The starting design is an antibody Fv that sits against a helix and the adjoining loop of its target, a DUF3253 domain-containing protein from Pyrenophora. Every structure and binding outcome here is a computer prediction, with nothing measured at the bench.

The target: MFLSNYFALPRRLGALASGDWLYAMALDDAQREVILRHADRLLSTRAWPKTICPSEIARALSRQELETLDASEWRDTMDAIRELVWEKRAAGEVEVMQKGQLVEAESLEHVRGPIRVRNIKK

The starting design: VH: EVQLEQSGAELMKPGASVKISCKATGYIYPNLFIEWIKQRPGHSLEWIGEIYLIRGIAYYNEKVKGKVTFTADASSNTAYMQLSSLTSEDSAVYYCARYGDKGSYWGQGTTLTVSS VL: DIELTQSPATLSVTPGDSVSLSCRASQSVNDNLHWYQQKSHESPRLLIKYATQSISGIPSRFSGSGSGTDFTLSINSVETEDFGVYFCQQTRDYPFTFGGGTKLDIK

A model of the two together, with the target as the first chain:
């Protein structure tokens, strides 16, 4: 039954591909856990006041984890990772920074350019 | 300074279960992963798995599926490893460890001896 | 599982010699390879993280090099306190495997 696998894969990507934010918002719990595990590890080991870049989370993903995320390569995961980082900020777990200053925007869609992330000061 | 303190040596009979503790002390957030490592005499180190303390989420080496269970008490910064259905192959020193930006921190080890 | 092969298994040296210990991975681990020292009856101690990065409190005679699949731990001018077993570990993919170790004997 090769057609069922083909239809599942293209339809999953096609149904989610109306926009990158829709792909990120459609992650299931297992997919979120893969990303959050790497985020939590990097943040837990990075000494205050140092920051991480969201791309460090993306580049930490293994080939198997990329397959779980329906991603061809790590760059495909960046929008989802930025959304999850923003969720952690909203939960008071991390701060998001640009050029050494806290980002004060109320939504991610108003943030332009690269961001840096660190745990809230202990 | 961060320190990991493990529970003491255990002498157990085959078929029993044992629970080893690892308490983190010092300036610690529960936002940390505790690694568990096994070392049998004359053998290399074997990664058993890890637990993210604050969420209690565990990740296991597939080779220990059904043998090992990790739990955590985030309020006391303590991780636990339970081994079940003990055999002589479980006789080893068990370490807990954590990795940090400035280095790694290892417990003193817990010696488990399984003997009839 | 990513297999790590360490060589040589045993190395005997005179204090003052310089040595290199090898760790080869069965597939790329990028720079996610770490070096540990374990002395008799002690817990392992981290010497080098992420292939090349130094650790505060570790003597500068210890250095790491390599990336991908081939990694080296170098010890310049070995001291008598350096005897023990050296392990590499990868943290690229689960399970986070260790190498078999290299025993460094000081004459």
């Amino acid at each position: 039954m090769f057609l069922s696998n083909y239809f599942a894969l293209p339809r999953r990507l096609g149904a989610l591909a109306s926009g990158d934010w829709l792909y990120a918002m459609a992650l299931d719990d297992a997919q979120r856990e893969v990303i959050l595990r790497h985020a939590d590890r990097l943040l837990s080991t990075r000494a205050w006041p140092k920051t991480i870049c969201p791309s460090e989370i993306a580049r930490a993903l293994s080939r198997q984890e990329l397959e779980t995320l329906d991603a061809s390569e790590w760059r495909d995961t960046m929008d989802a990772i930025r959304e999850l980082v923003w969720e952690k900020r909203a939960a008071g777990e991390v701060e998001v920074m640009q050029k050494g200053q806290l980002v004060e925007a109320e939504s991610l869609e108003h943030v332009r350019g690269p961001i840096r992330v660190r745990n809230i000061k202990k | 300074e961060v320190q990991l303190e493990q529970s003491g040596a255990e002498l157990m009979k085959p078929g029993a279960s044992v629970k080893i503790s690892c308490k983190a002390t010092g300036y610690i957030y529960p936002n940390l992963f505790i690694e568990w490592i096994k070392q049998r005499p004359g053998h290399s180190l074997e990664w058993i798995g890890e637990i993210y303390l604050i969420r209690g989420i565990a990740y296991y080496n597939e080779k220990v599926k059904g043998k090992v269970t990790f739990t955590a008490d985030a309020s006391s910064n303590t991780a636990y490893m339970q081994l079940s259905s003990l055999t002589s192959e479980d006789s080893a020193v068990y370490y807990c460890a954590r990795y940090g930006d400035k280095g790694s921190y290892w417990g003193q080890g817990t010696t488990l001896t399984v003997s009839s | 599982d990513i297999e790590l092969t360490q060589s040589p298994a045993t190395l005997s040296v005179t204090p003052g010699d310089s040595v290199s210990l090898s760790c080869r991975a069965s597939q790329s681990v990028n720079d996610n390879l770490h070096w540990y020292q374990q002395k008799s009856h002690e817990s392992p101690r981290l010497l080098i993280k992420y292939a090349t990065q130094s650790i505060s409190g570790i003597p500068s005679r210890f250095s790491g090099s390599g990336s991908g699949t081939d990694f080296t731990l170098s010890i310049n001018s070995v001291e008598t306190e350096d005897f023990g077993v050296y392990f590499c570990q990868q943290t690229r993919d689960y399970p986070f495997t260790f190498g078999g170790g290299t025993k460094l004997d000081i004459k």

Residues are numbered sequentially along each chain. Target Arg41 lies at the centre, forming salt bridges with VH Glu35 and Glu50, hydrogen bonding to VL Tyr94, and resting against VH Phe33 and VL Phe96. On one side, VH Tyr59 meets target Glu33 and Arg37. On the other, VH Asp101 lies along target Thr45 to Ala47 and pairs with Lys50. Each step modifies the best design so far, the incumbent.

What do VH L32N and VL D31S do? VH Leu32 only grazes target Ser44, and VL Asp31 has no lasting contact. The pair is expected to help and is kept. VH Asn32 hydrogen bonds to the backbone of target Asp40, which a leucine side chain cannot do. Since VL Ser31 stays unengaged, the new amide is the likelier cause.

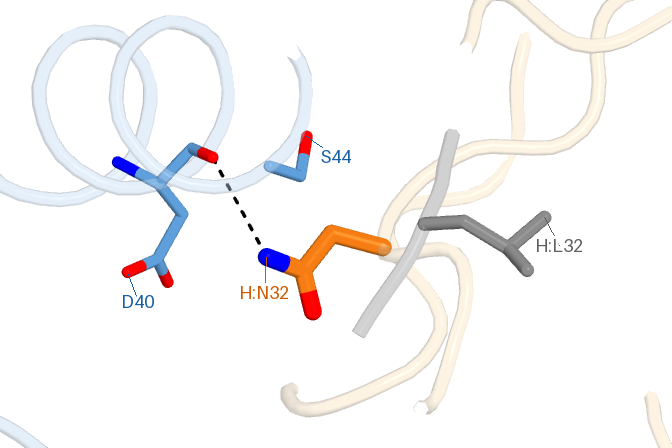
VH L32N near target Asp40 and Ser44, with the old side chain gray, the new one orange and target residues blue. The close-ups each come from a single predicted structure, whose polar contacts are dashed; a bond that most other predictions lack is treated as absent in the text.

How about VH F33L with VL R92K and Y94F? VH Phe33 covers target Arg37, Asp40 and Arg41. VL Arg92 bonds to the target backbone at Ala60 and Leu61, while VL Tyr94 holds Arg37 and Arg41. The modelled interface deteriorates sharply. No reliable pose emerges, so blaming the loss of a ring and a hydroxyl around Arg41 is only a guess.

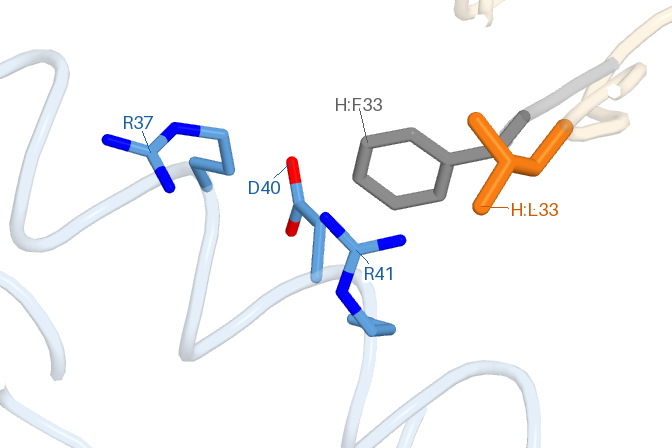
VH F33L, overlaid on the earlier design's pose, with target Arg37, Asp40 and Arg41.

What follows from VH G100N and K102E in CDR-H3? Gly100 brushes target Thr45, and Lys102 has no regular partner. This variant is predicted to bind more tightly and becomes the incumbent. The pose shifts, with Asn100 against Thr45 and Glu102 touching target Ala47 and pairing with Lys50. An acid plausibly suits that lysine better than another positive charge, though VH Arg55 also gains a salt bridge to target Asp40.

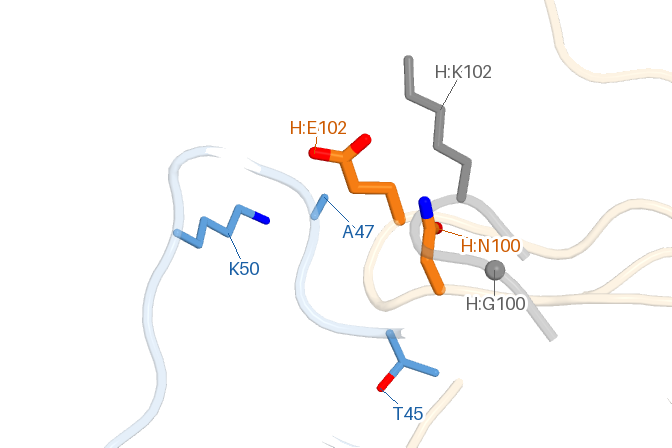
VH G100N and K102E beside target Thr45, Ala47 and Lys50.

Do VH I54Q and G56R matter? Neither original residue steadily touches the target. Predicted binding is about the same, and the incumbent stays. Gln54 hydrogen bonds to target Glu93, while Arg56 finds no partner. The new bond may merely replace one with water.

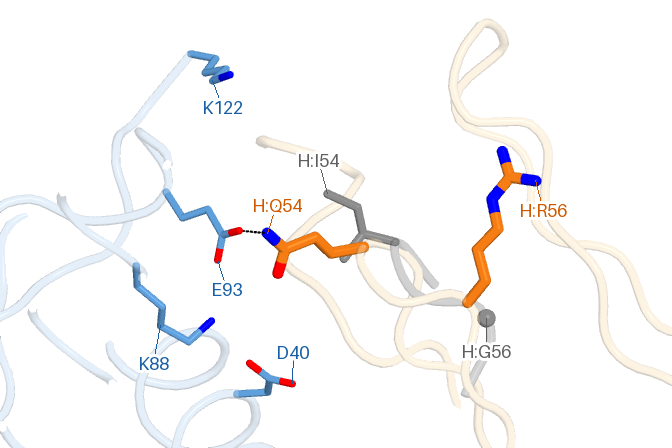
VH I54Q and G56R with target Asp40, Lys88, Glu93 and Lys122.

What happens with VH N31T and F33W? Asn31 skims target Ser44 and Asn119, and Phe33 rests on target Asp40 and Arg41. The predicted effect is negative. Trp33 keeps that packing and adds a hydrogen bond to Ser44, while Thr31 loses touch. These contacts do not readily explain the decline.

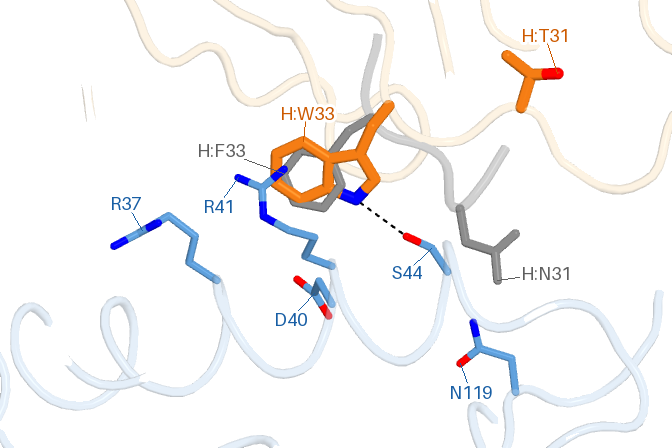
VH F33W and N31T among target Arg37, Asp40, Arg41, Ser44 and Asn119.

How does the design take VH F33Y and Y59I with VL F96Y? Both phenylalanines lie against target Arg41, and VH Tyr59 bonds to target Glu33 while covering Arg37. The variant is predicted to bind far more weakly. In a shifted pose, VH Tyr33 moves to target Ser44 and Thr45, VL Tyr96 hydrogen bonds to Arg41, and VH Ile59 hardly reaches Arg37. The added hydroxyls may disturb the central fit, and isoleucine cannot supply the bond to Glu33.

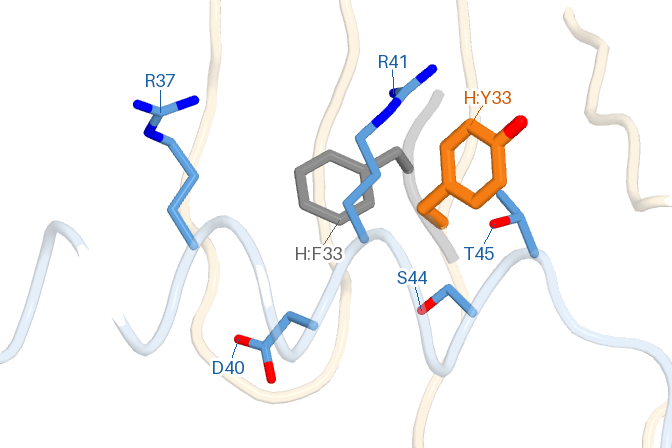
VH F33Y with target Arg37, Asp40, Arg41, Ser44 and Thr45.

What of VH Y29S, N31F and N100Y? Tyr29 leans on target Lys121, Asn31 lightly meets Ser44 and Asn119, and Asn100 sits against Thr45. The predicted effect is neutral, so none is kept. Phe31 packs against target Ser44, Asn119 and Lys122, but Ser29 disengages, Tyr100 makes only glancing contact, and VH Asp101 loses its salt bridge to target Lys50. Gains and losses may cancel.

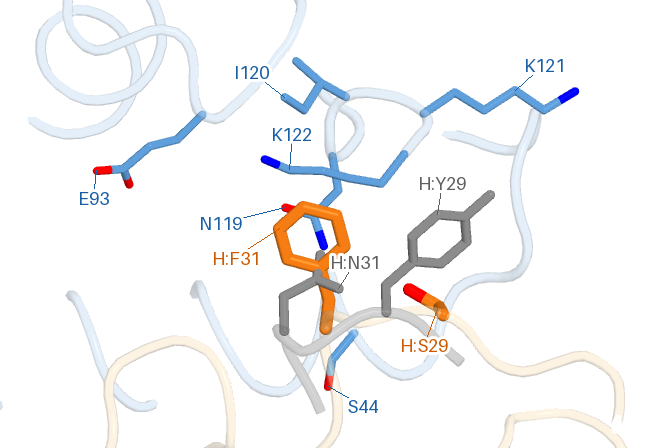
VH N31F and Y29S with target Ser44, Glu93 and Asn119 through Lys122.

Where do VH Y29F and Y59Q lead? Tyr29 contacts target Lys121, and Tyr59 spans target Glu33 and Arg37. These replacements are expected to hurt. Phe29 still touches Lys121 and Gln59 still touches Arg37, but the hydrogen bond to Glu33 disappears. That loss, shared with Y59I, makes position 59 the stronger suspect.

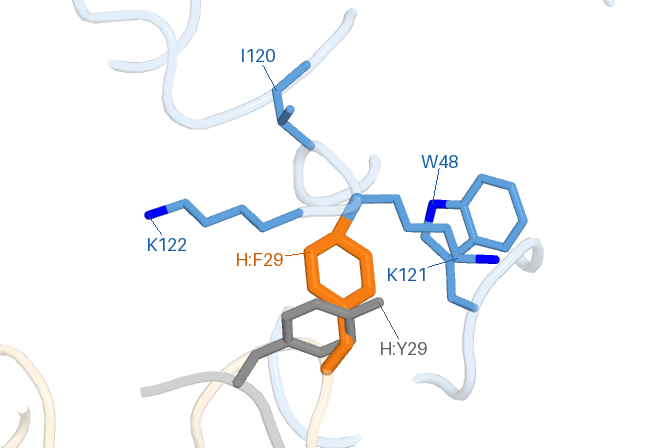
VH Y29F near target Trp48, Ile120, Lys121 and Lys122.

What if VH Y29H comes with VL Y94N? VH Tyr29 rests on target Lys121, while VL Tyr94 lies against target Arg37 and bonds to Arg41. The modelled interface deteriorates. VH His29 bonds to the backbone of target Ile120 and touches Lys122, but VL Asn94 only grazes Arg37. Asparagine is probably too short to serve both arginines.

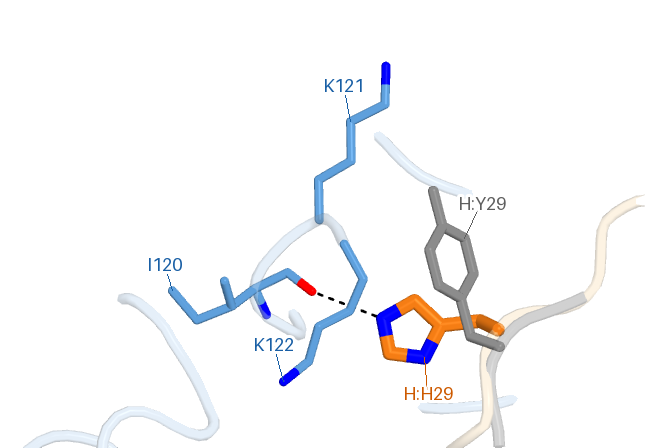
VH Y29H beside target Ile120, Lys121 and Lys122.

How do VH Y29F, L53P and I54Q fare together? Of the original residues, only Tyr29 has a steady contact, with target Lys121. The predicted effect is positive, and all three carry forward. Gln54 packs against target Glu93, while Phe29 and Pro53 have no lasting partners. Nearby, VH Ile28 reaches target Lys122 and VH Asn31 bonds to the backbone of target Ile120, although VL Arg92 loses its bonds to the target. Y29F and I54Q appeared in earlier steps without a gain, so proline may be reshaping the loop, or the combination may be what counts.

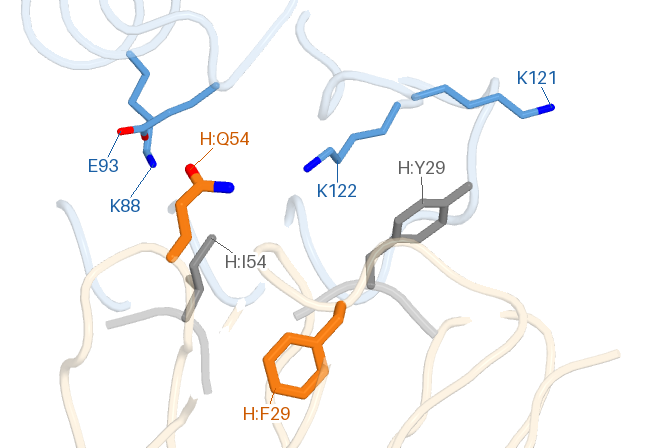
VH I54Q and Y29F with target Lys88, Glu93, Lys121 and Lys122.

What comes of VH R55Y and I57K? Arg55 now forms salt bridges with target Glu33 and Asp40, and Ile57 just brushes Glu33. This design is predicted to bind more weakly. Tyr55 hydrogen bonds to target Lys88 and Glu93 instead, and Lys57 scarcely meets Glu33. The relocated positive charge apparently cannot stand in for an arginine between two acids.

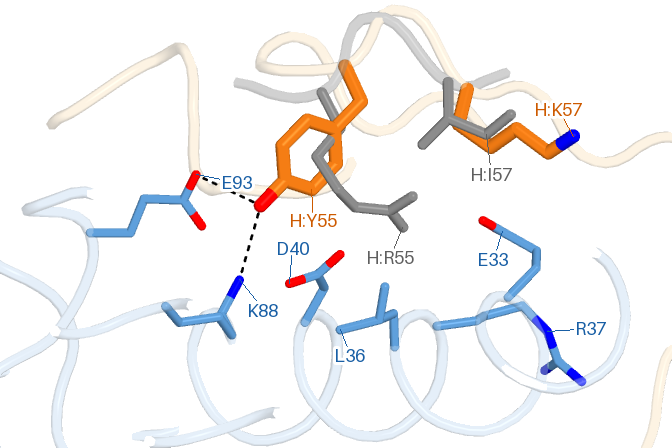
VH R55Y and I57K with target Glu33, Leu36, Arg37, Asp40, Lys88 and Glu93.

And VH Y52D with E102K? Tyr52 lies against target Asp40, and Glu102 against target Ala47. The step is expected to hurt badly. Asp52 puts a negative charge close to Asp40, Lys102 loses contact, and VH Asn31 and Gln54 give up contacts too. Repulsion between the acids is a likely cause, perhaps compounded by undoing the earlier K102E.

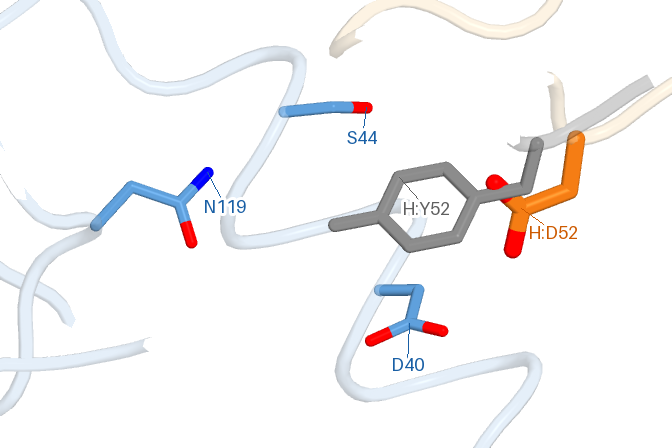
VH Y52D near target Asp40, Ser44 and Asn119.

What do VH I28S and P30I bring to CDR-H1? Ile28 touches target Lys122, and Pro30 has no stable contact. The modelled interface improves, giving a new incumbent. Ser28 hydrogen bonds to the backbone of Lys122 while Ile30 takes over the packing. VH Asn31, Tyr52 and Gln54 gain hydrogen bonds to target Ser44, Asn119 and Lys88, respectively. Removing proline may let the loop settle more closely.

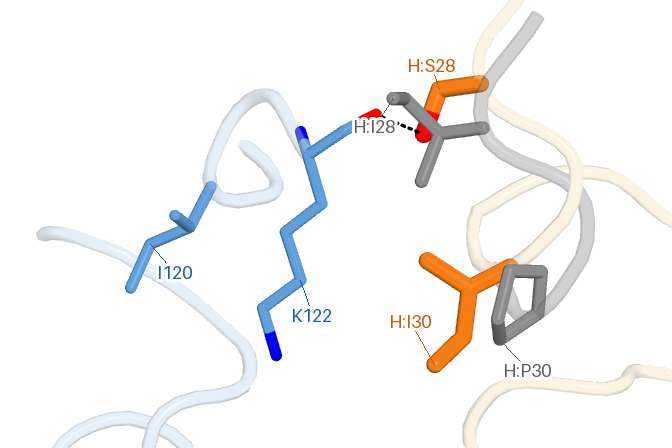
VH I28S and P30I beside target Ile120 and Lys122.

What is the effect of VH F33M and I57N? Phe33 covers target Asp40, Arg41 and Ser44, with its backbone bonded to Ser44, while Ile57 skims target Glu33 and Asp40. Predicted binding weakens, and the incumbent stays. Met33 keeps the same partners and Asn57 adds a bond to Glu33, but VH Asn31 loses its bond to Ser44 and VH Asp101 its packing against target Thr45. A flexible methionine may support this surface less well than a rigid ring.

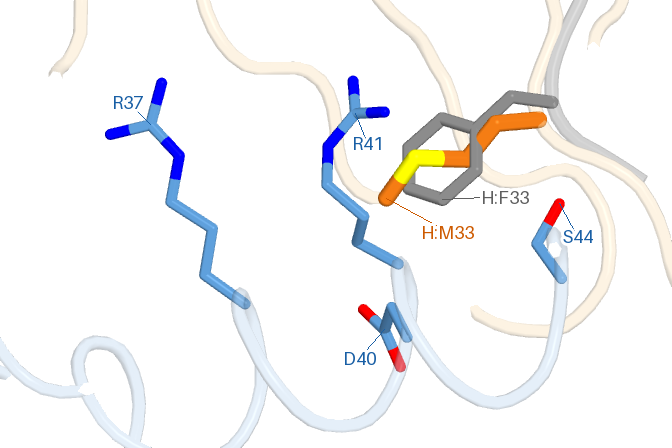
VH F33M with target Arg37, Asp40, Arg41 and Ser44.

The best design overall carries VH I28S, Y29F, P30I, L32N, L53P, I54Q, G100N and K102E, plus VL D31S. It is predicted to bind far more tightly than the start, with a confidently modelled interface.

Its sequence: VH: EVQLEQSGAELMKPGASVKISCKATGYSFINNFIEWIKQRPGHSLEWIGEIYPQRGIAYYNEKVKGKVTFTADASSNTAYMQLSSLTSEDSAVYYCARYNDEGSYWGQGTTLTVSS VL: DIELTQSPATLSVTPGDSVSLSCRASQSVNSNLHWYQQKSHESPRLLIKYATQSISGIPSRFSGSGSGTDFTLSINSVETEDFGVYFCQQTRDYPFTFGGGTKLDIK

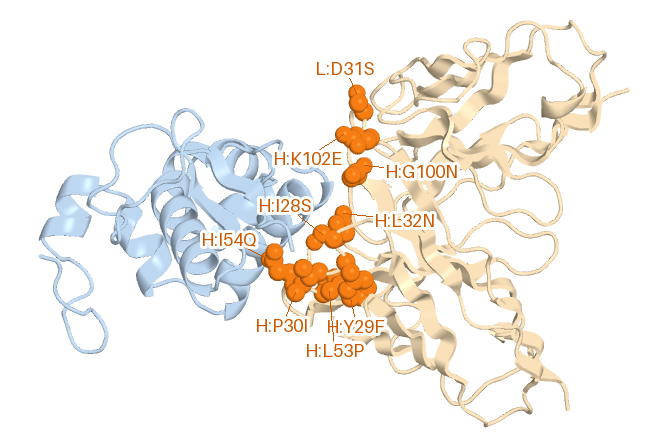
The whole final complex, with the target pale blue, the binder pale orange and side chains that differ from the start as orange spheres.

For this target, the predictions favor keeping acids and aromatic rings around target Arg41: VH Glu35, Glu50 and Phe33, with VL Tyr94 and Phe96. The two acids were never varied. Every variant replacing VH Phe33, VH Tyr59 or VL Tyr94 fares worse, though always alongside other replacements. Both tyrosines offer a ring to target Arg37 and a hydrogen bond to a nearby charged residue.

Around that core, the favored design has VH Arg55 between target Glu33 and Asp40, a neutral ring at VH 52, and acids at VH 101 and 102 facing the loop that bears target Lys50. At the edge, it uses small polar side chains at VH 28 and 31 to bond to the target's C-terminal backbone, a hydrophobic one at VH 30 against target Lys122, and an amide at VH 54. The predictions argue against placing an acid beside target Asp40, shortening the central tyrosines, or giving up core packing and salt bridges for an extra hydrogen bond.